The target is an IrrE N-terminal-like domain-containing protein from Williamsia sp. D3, and the sequence used here may be just one domain of it.

Target sequence: MPSQRWHPWRTLRTRYPEVRVITTVRLPKGLHGYREGATIWISSALNQRQRRCALTHELFHYERAAFPITHAEELIVRRLTACQLITIDELAAAFRWRHDSCEQMAEELWVTRDILADRLHFLDPIEVAELEDALGDDWTQGAL

The site is a stretch of helices and loops where nonpolar side chains lie among charged ones. A 78-residue minibinder meets it with its first helix and part of its second.

Starting design: MTKEEKASELILEAFKLLLKIRKKLKKKYKDDPKKADELISDAYKYISKAVENYYENDNLEPLKKVIKTFREILKILD

Predicted starting complex, target first:
């Protein structure tokens, strides 16, 4: 597990000591995390990689404190979450290492598939240029 | 494979094809880099619209069409 990847626990401990994180079996089917006020519930069914992603997502909802949470607000939080968890340099490194499987790339980045998909979706043209510069000419899958 | 898992694979594939297209466009239009950038931006927007369609309509077909189209573009650029 890469020792220098960002993780929400440091932010919670230092900036938001009032926030309680509770692991539970009682979340509705398919729901990884939920927040009400300063309490964040995380599904006990999640592995640590999924937990990192779910906790980050709920932390951004806490920081933004929007109510009600609209579709537009959810998209903002998804963008913030993906960009926090995956830097352009990390994305480039994952492409150079393994780019033939979404799951393997997500594992390398220590995120879930949906976070990787969101990161790709939210790339803008400037970030694409930065990514290509970081990839260089030795990108190893597929001759052009 | 769930529909969500399939969508993530299609998004990754579309982006990989975009990177290949970008490289060939930059080579083809080396004397007109603004034209290359415009075409690359158009290709990116095409992916983005297909992803938004999936999220709005739970429909993978626009993503599949992007991939088919990008593969055809790569053949033309070769």
């Amino acid at each position: 597990m890469p020792s220098q990847r960002w993780h929400p626990w440091r932010t919670l401990r230092t900036r938001y000591p009032e926030v309680r994180v509770i692991t539970t079996v009682r979340l509705p089917k398919g729901l990884h995390g939920y927040r009400e006020g300063a309490t964040i519930w995380i599904s006990s069914a999640l592995n640590q990689r999924q937990r990192r992603c779910a906790l980050t997502h709920e932390l951004f909802h806490y920081e933004r404190a929007a109510f009600p949470i609209t579709h537009a607000e959810e998209l903002i939080v998804r963008r913030l979450t993906a960009c926090q968890l995956i830097t352009i340099d990390e994305l480039a490194a994952a492409f150079r290492w393994r780019h033939d499987s979404c799951e393997q790339m997500a594992e390398e980045l220590w995120v879930t598939r949906d976070i990787l998909a969101d990161r790709l979706h939210f790339l803008d043209p400037i970030e694409v240029a930065e990514l290509e510069d970081a990839l260089g000419d030795d990108w190893t899958q597929g001759a052009l | 494979m769930t529909k969500e898992e399939k969508a993530s694979e299609l998004i990754l594939e579309a982006f990989k094809l975009l990177l290949k297209i970008r490289k060939k466009l930059k080579k083809k239009y080396k004397d007109d880099p603004k034209k290359a950038d415009e075409l690359i931006s158009d290709a990116y927007k095409y992916i983005s619209k297909a992803v938004e369609n999936y999220y709005e309509n739970d429909n993978l077909e626009p993503l599949k069409k992007v991939i088919k189209t990008f593969r055809e573009i790569l053949k033309i650029l070769d």

All structures and effects on binding described here are computed, not measured.

Each round alters the working design, meaning the best so far, and substitutions carry forward only where stated. Among the residues named below, those numbered 95 or higher are the target's, and the rest are the binder's.

Q: Binder E9, on the first helix, lies against target C102 and forms a salt bridge with R113. What does E9D do?

A: Computed binding goes up, and E9D enters the working design. D9 keeps the salt bridge without resting on C102, while binder R22 gains contact with V128. The shorter acid may supply the same charge with less crowding.

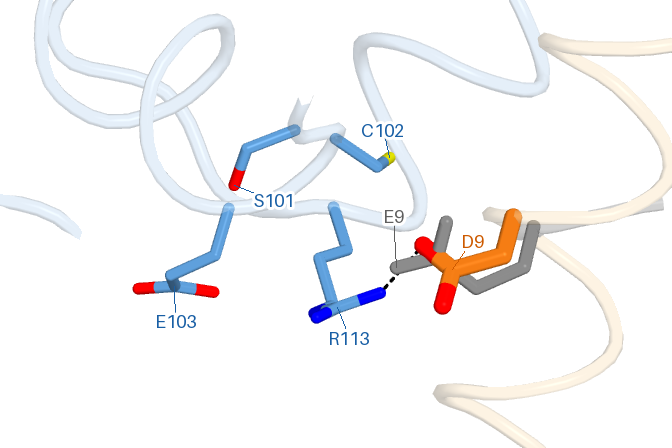
E9D near target S101, C102, E103 and R113, with the old side chain gray, the new one orange and target residues blue. Throughout, dashed lines are the polar contacts of just the one model drawn; a bond that most other predictions lack is treated as absent in the text.

Q: Binder E5 touches target R113 and shares a backbone hydrogen bond with it. How does E5D fare?

A: It is predicted to be tolerated, with no real change, so E5 stays. D5 retains both interactions and adds a salt bridge to R113. That may be worth little because D9 already pairs with this arginine.

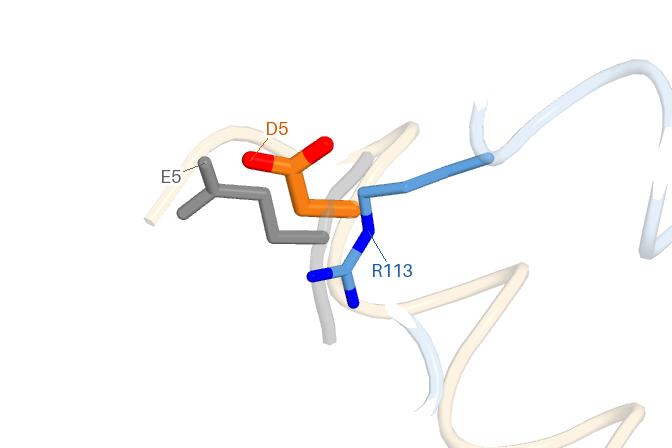
E5D beside target R113.

Q: Binder E13 has no stable target partner, and L19 rests on target W139. What follows from E13D with L19E?

A: Computed binding goes down steeply. The binder can no longer be placed reliably, so there are no new contacts to interpret. Putting a charge against a nonpolar surface is a plausible cause, although neither substitution is tested alone.

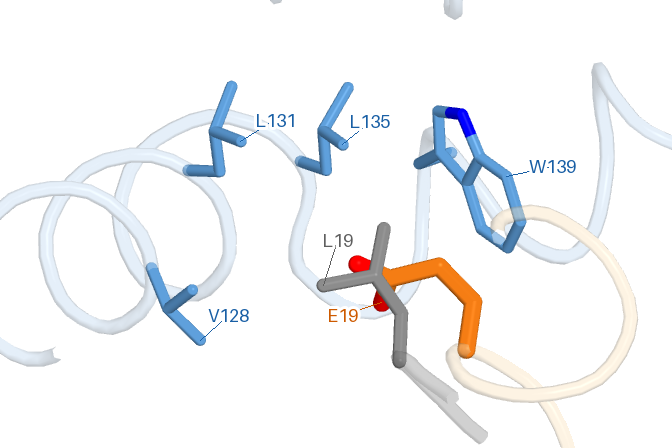
L19E among target V128, L131, L135 and W139.

Q: Binder R22 contacts target V128 and forms a salt bridge with E132. What about R22H?

A: The variant is about level by the score, and R22 remains. H22 touches and hydrogen-bonds to E132, while binder K26 takes up a salt bridge with it, perhaps compensating for the missing arginine.

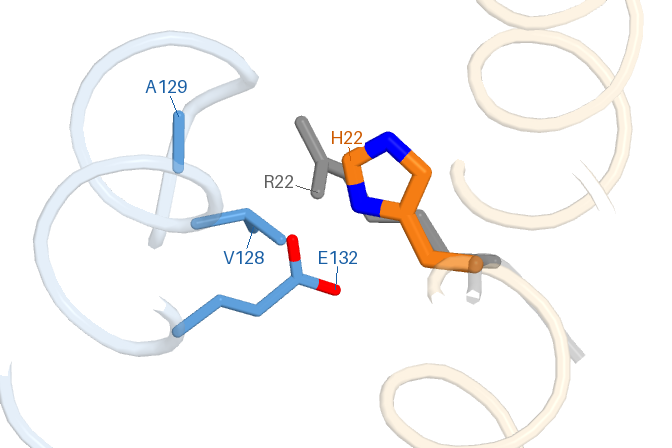
R22H with target V128, A129 and E132.

Q: Binder K23 pairs with the negative charge of target D137. What is the effect of K23E?

A: It is predicted to be damaging. E23 contacts and hydrogen-bonds to T140 instead, and the salt bridge is gone. A neutral partner probably cannot repay the cost of reversing a charge beside an acidic loop.

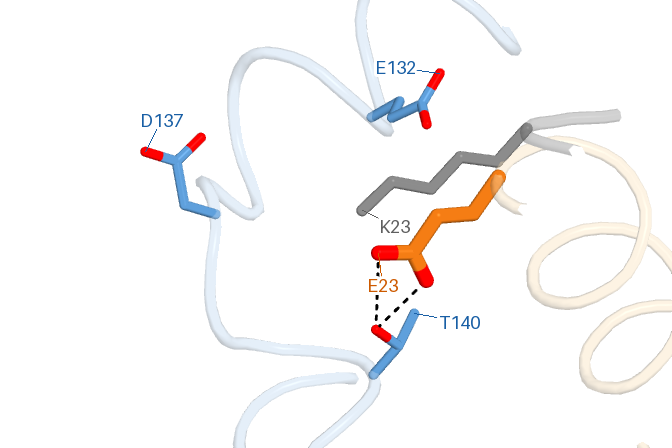
K23E near target E132, D137 and T140.

Q: Binder D9 holds a salt bridge to target R113. What happens with D9L?

A: The result is far inferior by the score. L9 settles against C102, binder E5 trades its backbone hydrogen bond to R113 for a salt bridge, and S8 loses its hydrogen bond to R113. Nonpolar contact seems a poor replacement for an acid in this polar network.

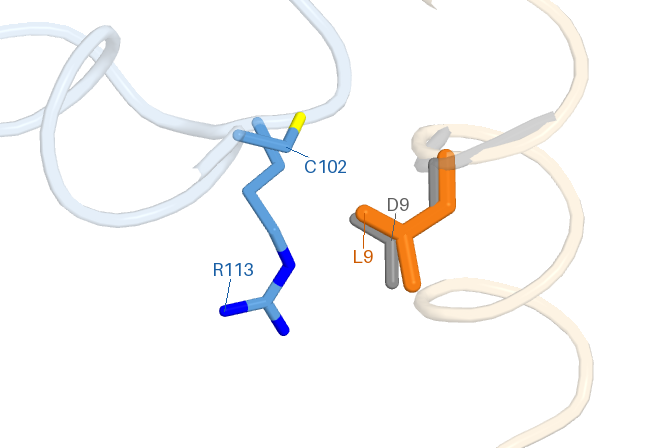
D9L beside target C102 and R113.

Q: Binder L12 nestles among target F95, C102, M105 and L120. K16 touches F95, H99 and W139 and hydrogen-bonds to the H99 backbone. How do L12M and K16Y fare together?

A: Computed binding goes down sharply. M12 meets S101, C102 and M105 but misses F95 and L120, while Y16 keeps F95 and W139 but loses H99. Poorer hydrophobic fit, the missing hydrogen bond or both could be responsible.

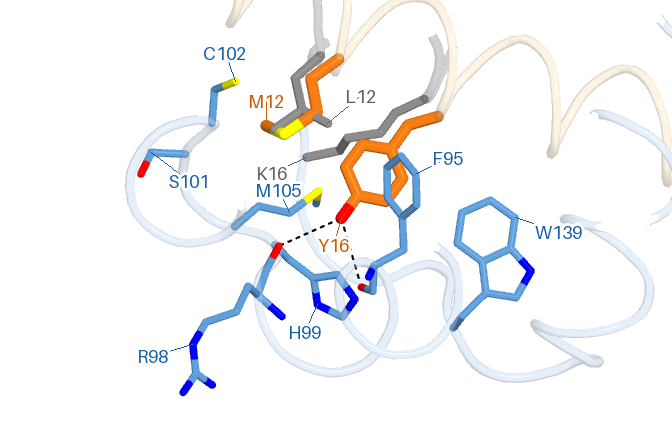
L12M and K16Y with target F95, H99, S101, C102, M105 and W139.

Q: With binder L12 still among target F95, C102, M105 and L120, what does L12A do?

A: It is predicted to be severely damaging. A12 reaches only C102, and hydrogen bonds to target R113 and D118 disappear elsewhere. A lone methyl group probably leaves empty much of the hydrophobic hollow that leucine fills.

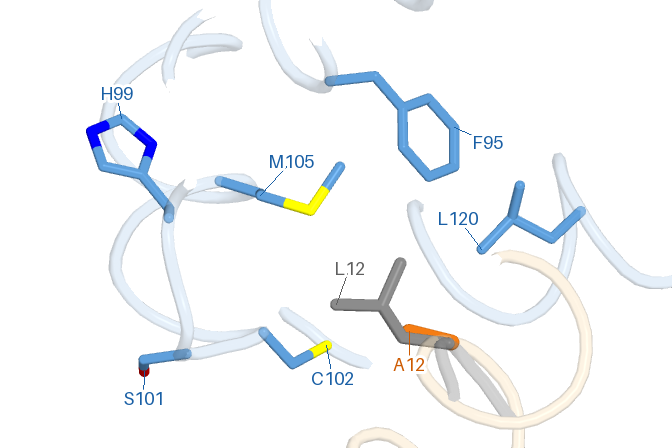
L12A among target F95, C102, M105 and L120.

Q: Binder L18, on the first helix, makes no consistent contact with the target. What comes of L18F?

A: The variant is superior by the score and becomes the working design. F18 only grazes V128, while binder Y44 gains a hydrogen bond to the target L120 backbone. The larger ring may adjust how the helices sit, since its own slight contact hardly explains the gain.

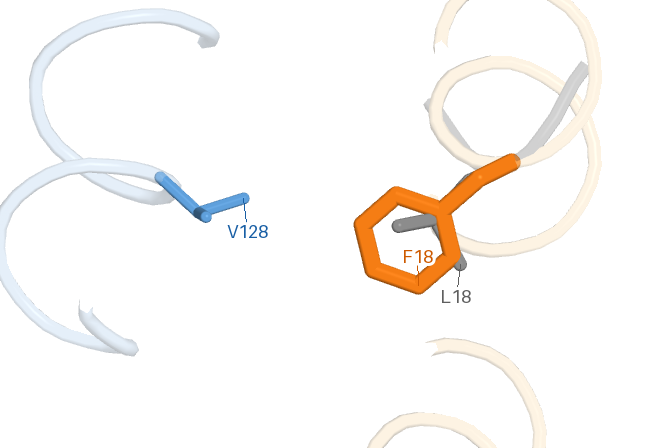
L18F beside target V128.

Q: Binder K16 lies along target F95, H99 and W139, with a hydrogen bond to the H99 backbone. How does K16R compare?

A: Computed binding goes down. Of those partners R16 retains only F95, and binder Y44 loses its bond to the L120 backbone. The charge is unchanged, so arginine's broader tip may simply fit less well in this setting.

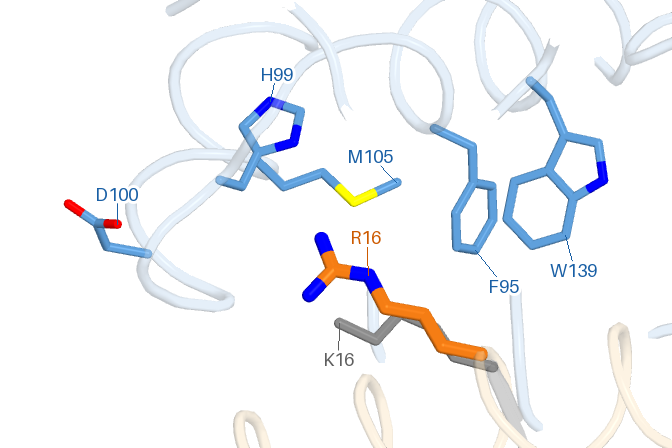
K16R near target F95, H99 and W139.

Q: Binder F15 sits against target F95, L120, L123 and L131, and S48 on the second helix brushes H121. What do F15Y and S48A bring?

A: The pair is predicted to be damaging. Y15 contacts L120 and H121 and hydrogen-bonds to the L120 backbone, while A48 still only skims H121. Binder Y44 loses its bonds to the L120 and H121 backbones. The tyrosines may compete for that stretch, but S48A cannot be ruled out.

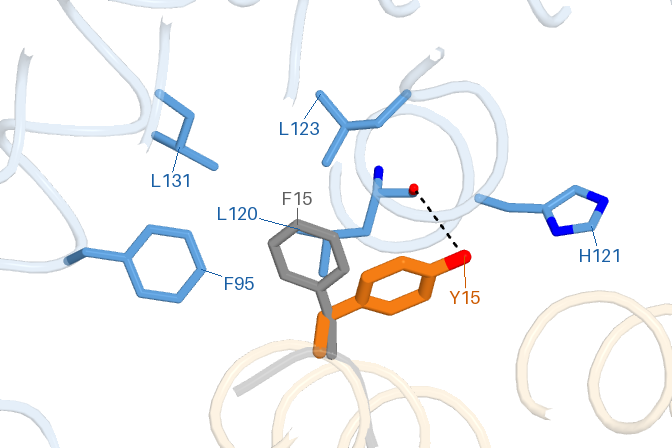
F15Y among target F95, L120, H121, L123 and L131.

Q: What if binder L12, in contact with target F95, C102, M105 and L120, undergoes the substitution L12I?

A: That design is inferior by the score. I12 keeps C102 and L120 but exchanges F95 and M105 for L116 and A117, and binder F15 also leaves F95. Isoleucine matches leucine in size but branches nearer the backbone, which suggests that shape matters here as well as volume.

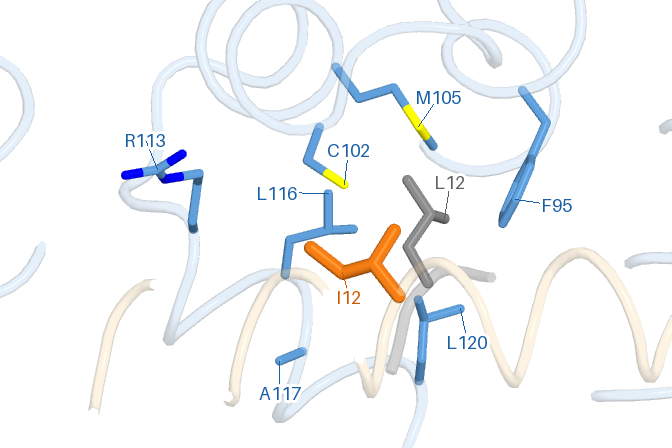
L12I with target F95, C102, M105, L116, A117 and L120.

Q: Binder I11 leans on target A117 and L120. What is the result of I11L?

A: Computed binding goes down. L11 has the same partners, so the local contacts offer no explanation. Farther away, binder D9 loses its salt bridge to R113 and K16 no longer lies against H99 or W139, possibly reflecting a small shift of the helix.

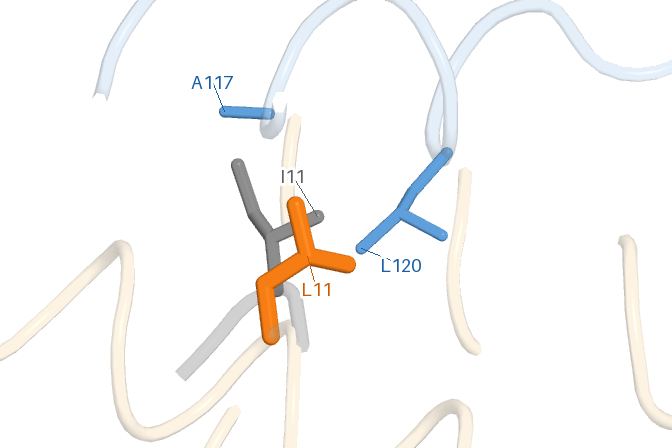
I11L beside target A117 and L120.

Q: Binder K16 touches target F95, H99 and W139, while Y44 on the second helix hydrogen-bonds to the backbones of L120, H121 and L123. What about K16R with Y44H?

A: The combination is predicted to be advantageous, and both substitutions join the working design. R16 again touches only F95, while H44 keeps the L123 bond and rests against D124. Since K16R alone lowers computed binding from the same parent, the gain points to Y44H, at least alongside R16. The smaller polar ring may suit this acidic loop better.

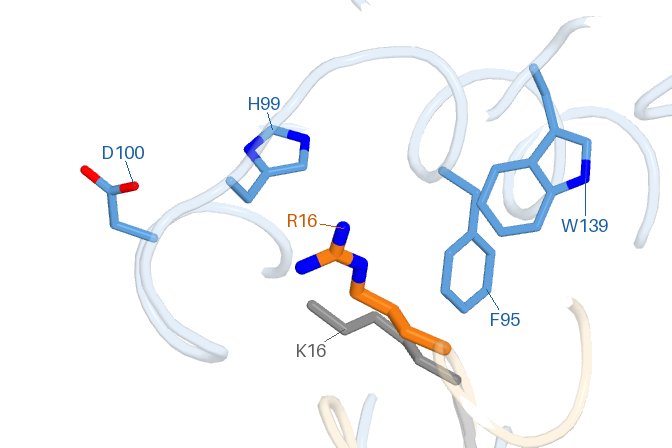
K16R with target F95, H99, D100 and W139.

Q: Binder K23 bonds to the target G136 backbone and pairs with D137, and V51 on the second helix touches H121. How do K23G and V51R fare?

A: They are far inferior by the score. G23 makes backbone hydrogen bonds with E132 and Q141, and R51 adds a hydrogen bond to H121, but the D137 salt bridge and binder H44's bond to L123 vanish. Glycine may also loosen the helix, or arginine may crowd the interface. Their effects cannot be separated here.

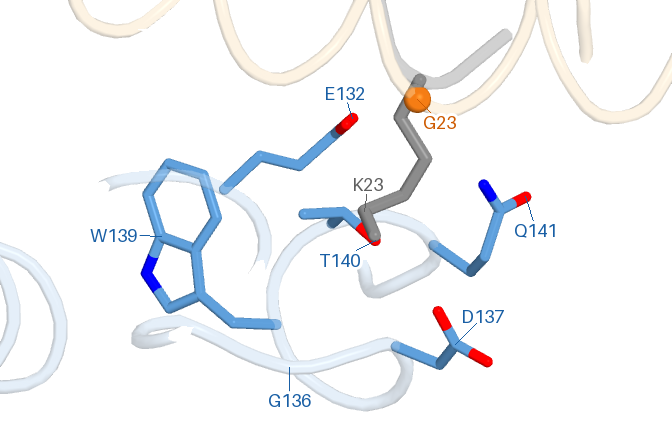
K23G near target E132, G136, D137 and Q141.

Q: Binder R16 touches target F95, and L19 lies among F95, L131 and W139. What happens with R16T and L19G?

A: Computed binding goes down a long way. T16 meets T140 and A143, while G19 scarcely reaches W139 and T140. Uncovering the hydrophobic patch is a likely cost, and both new residues are poorer helix formers, so neither can be singled out.

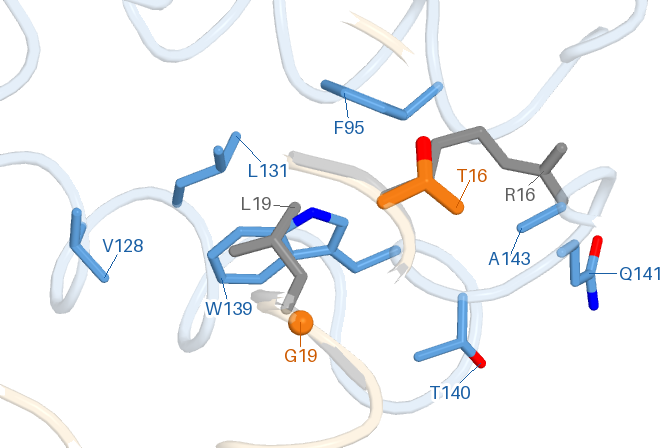
R16T and L19G with target F95, L131, W139, T140 and A143.

Q: Binder F15 now contacts target L120, H121 and L123. What does F15Y do alone?

A: It is predicted to be tolerated but brings no gain, so F15 stays. Y15 keeps those partners and hydrogen-bonds to the L120 backbone, perhaps just repaying the cost of taking its hydroxyl out of water. The earlier loss with S48A remains unassigned, because that design had Y44 and K16.

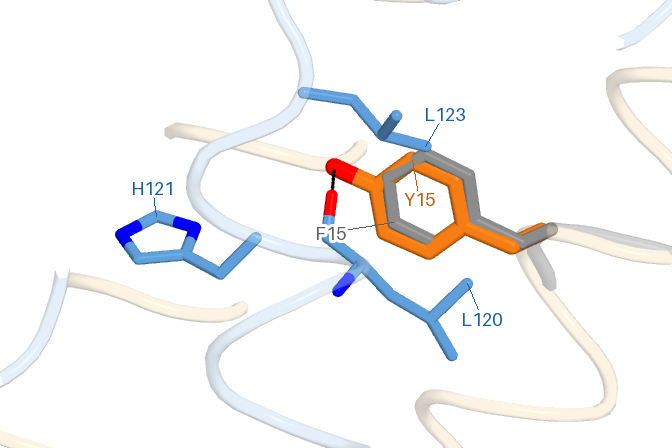
F15Y beside target L120, H121 and L123.

Q: Binder K20 lies across target W139. How does K20I compare?

A: Computed binding holds about steady, and K20 is retained. I20 touches both W139 and T140. Lysine's carbon chain may already provide what the tryptophan needs from this position.

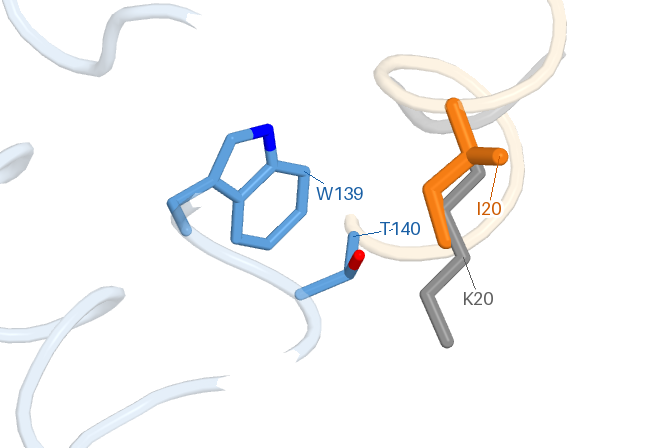
K20I near target W139 and T140.

Q: Binder S8 sits against target C102 and R113. What is the effect of S8Q?

A: The variant is roughly equal by the score and is not adopted. Q8 hydrogen-bonds to R113 and reaches A117 in place of C102, while binder D9 regains its R113 salt bridge but leaves S101. The gains and losses appear to cancel.

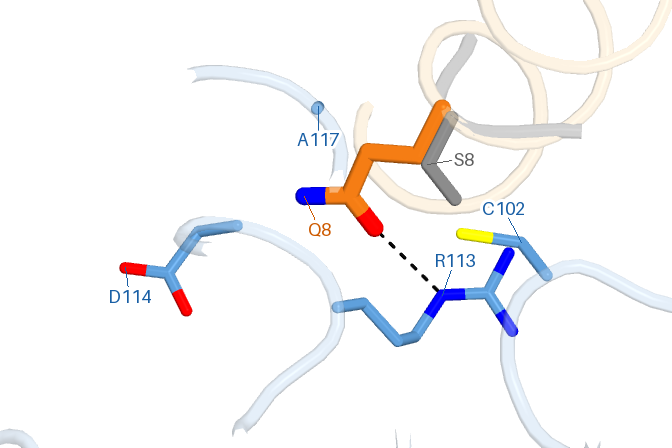
S8Q among target C102, R113, D114 and A117.

The best design overall carries E9D, K16R, L18F and Y44H. Its computed binding is far above that of the start, and its interface is modelled with confidence.

Final design: MTKEEKASDLILEAFRLFLKIRKKLKKKYKDDPKKADELISDAHKYISKAVENYYENDNLEPLKKVIKTFREILKILD

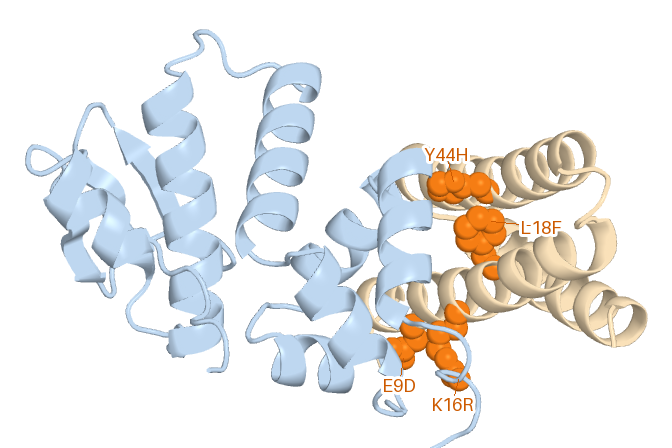
The whole final complex, with the target pale blue, the binder pale orange and the side chains from E9D, K16R, L18F and Y44H as orange spheres.

For this target, the predictions favor a helix with a closely fitted hydrophobic face. Binder I11, L12, F15 and L19 cover the surface formed by target F95, M105, L120, L123, L131 and W139, with F18 at the edge by V128. Shape counts: position 11 prefers isoleucine to leucine, position 12 prefers the reverse, and position 18 does better with an aromatic ring.

Around that face, they favor a short acid at binder position 9, near target C102 and R113, and positive residues at 22, 23 and 26, facing target E132 and D137. On the second helix, histidine at 44 suits the loop at target L123 and D124 when R16 is present, although R16 is unfavorable alone. Positions 5, 8, 15, 20 and 22 each accept an alternative without predicted benefit, so an extra hydrogen bond or salt bridge is not enough to justify a change.

The predictions argue against shrinking or reshaping L12, putting leucine at 9, or reversing the charge at 23. Less certainly, because the evidence comes from paired substitutions, they also argue against an acid at 19 and glycine at 19 or 23.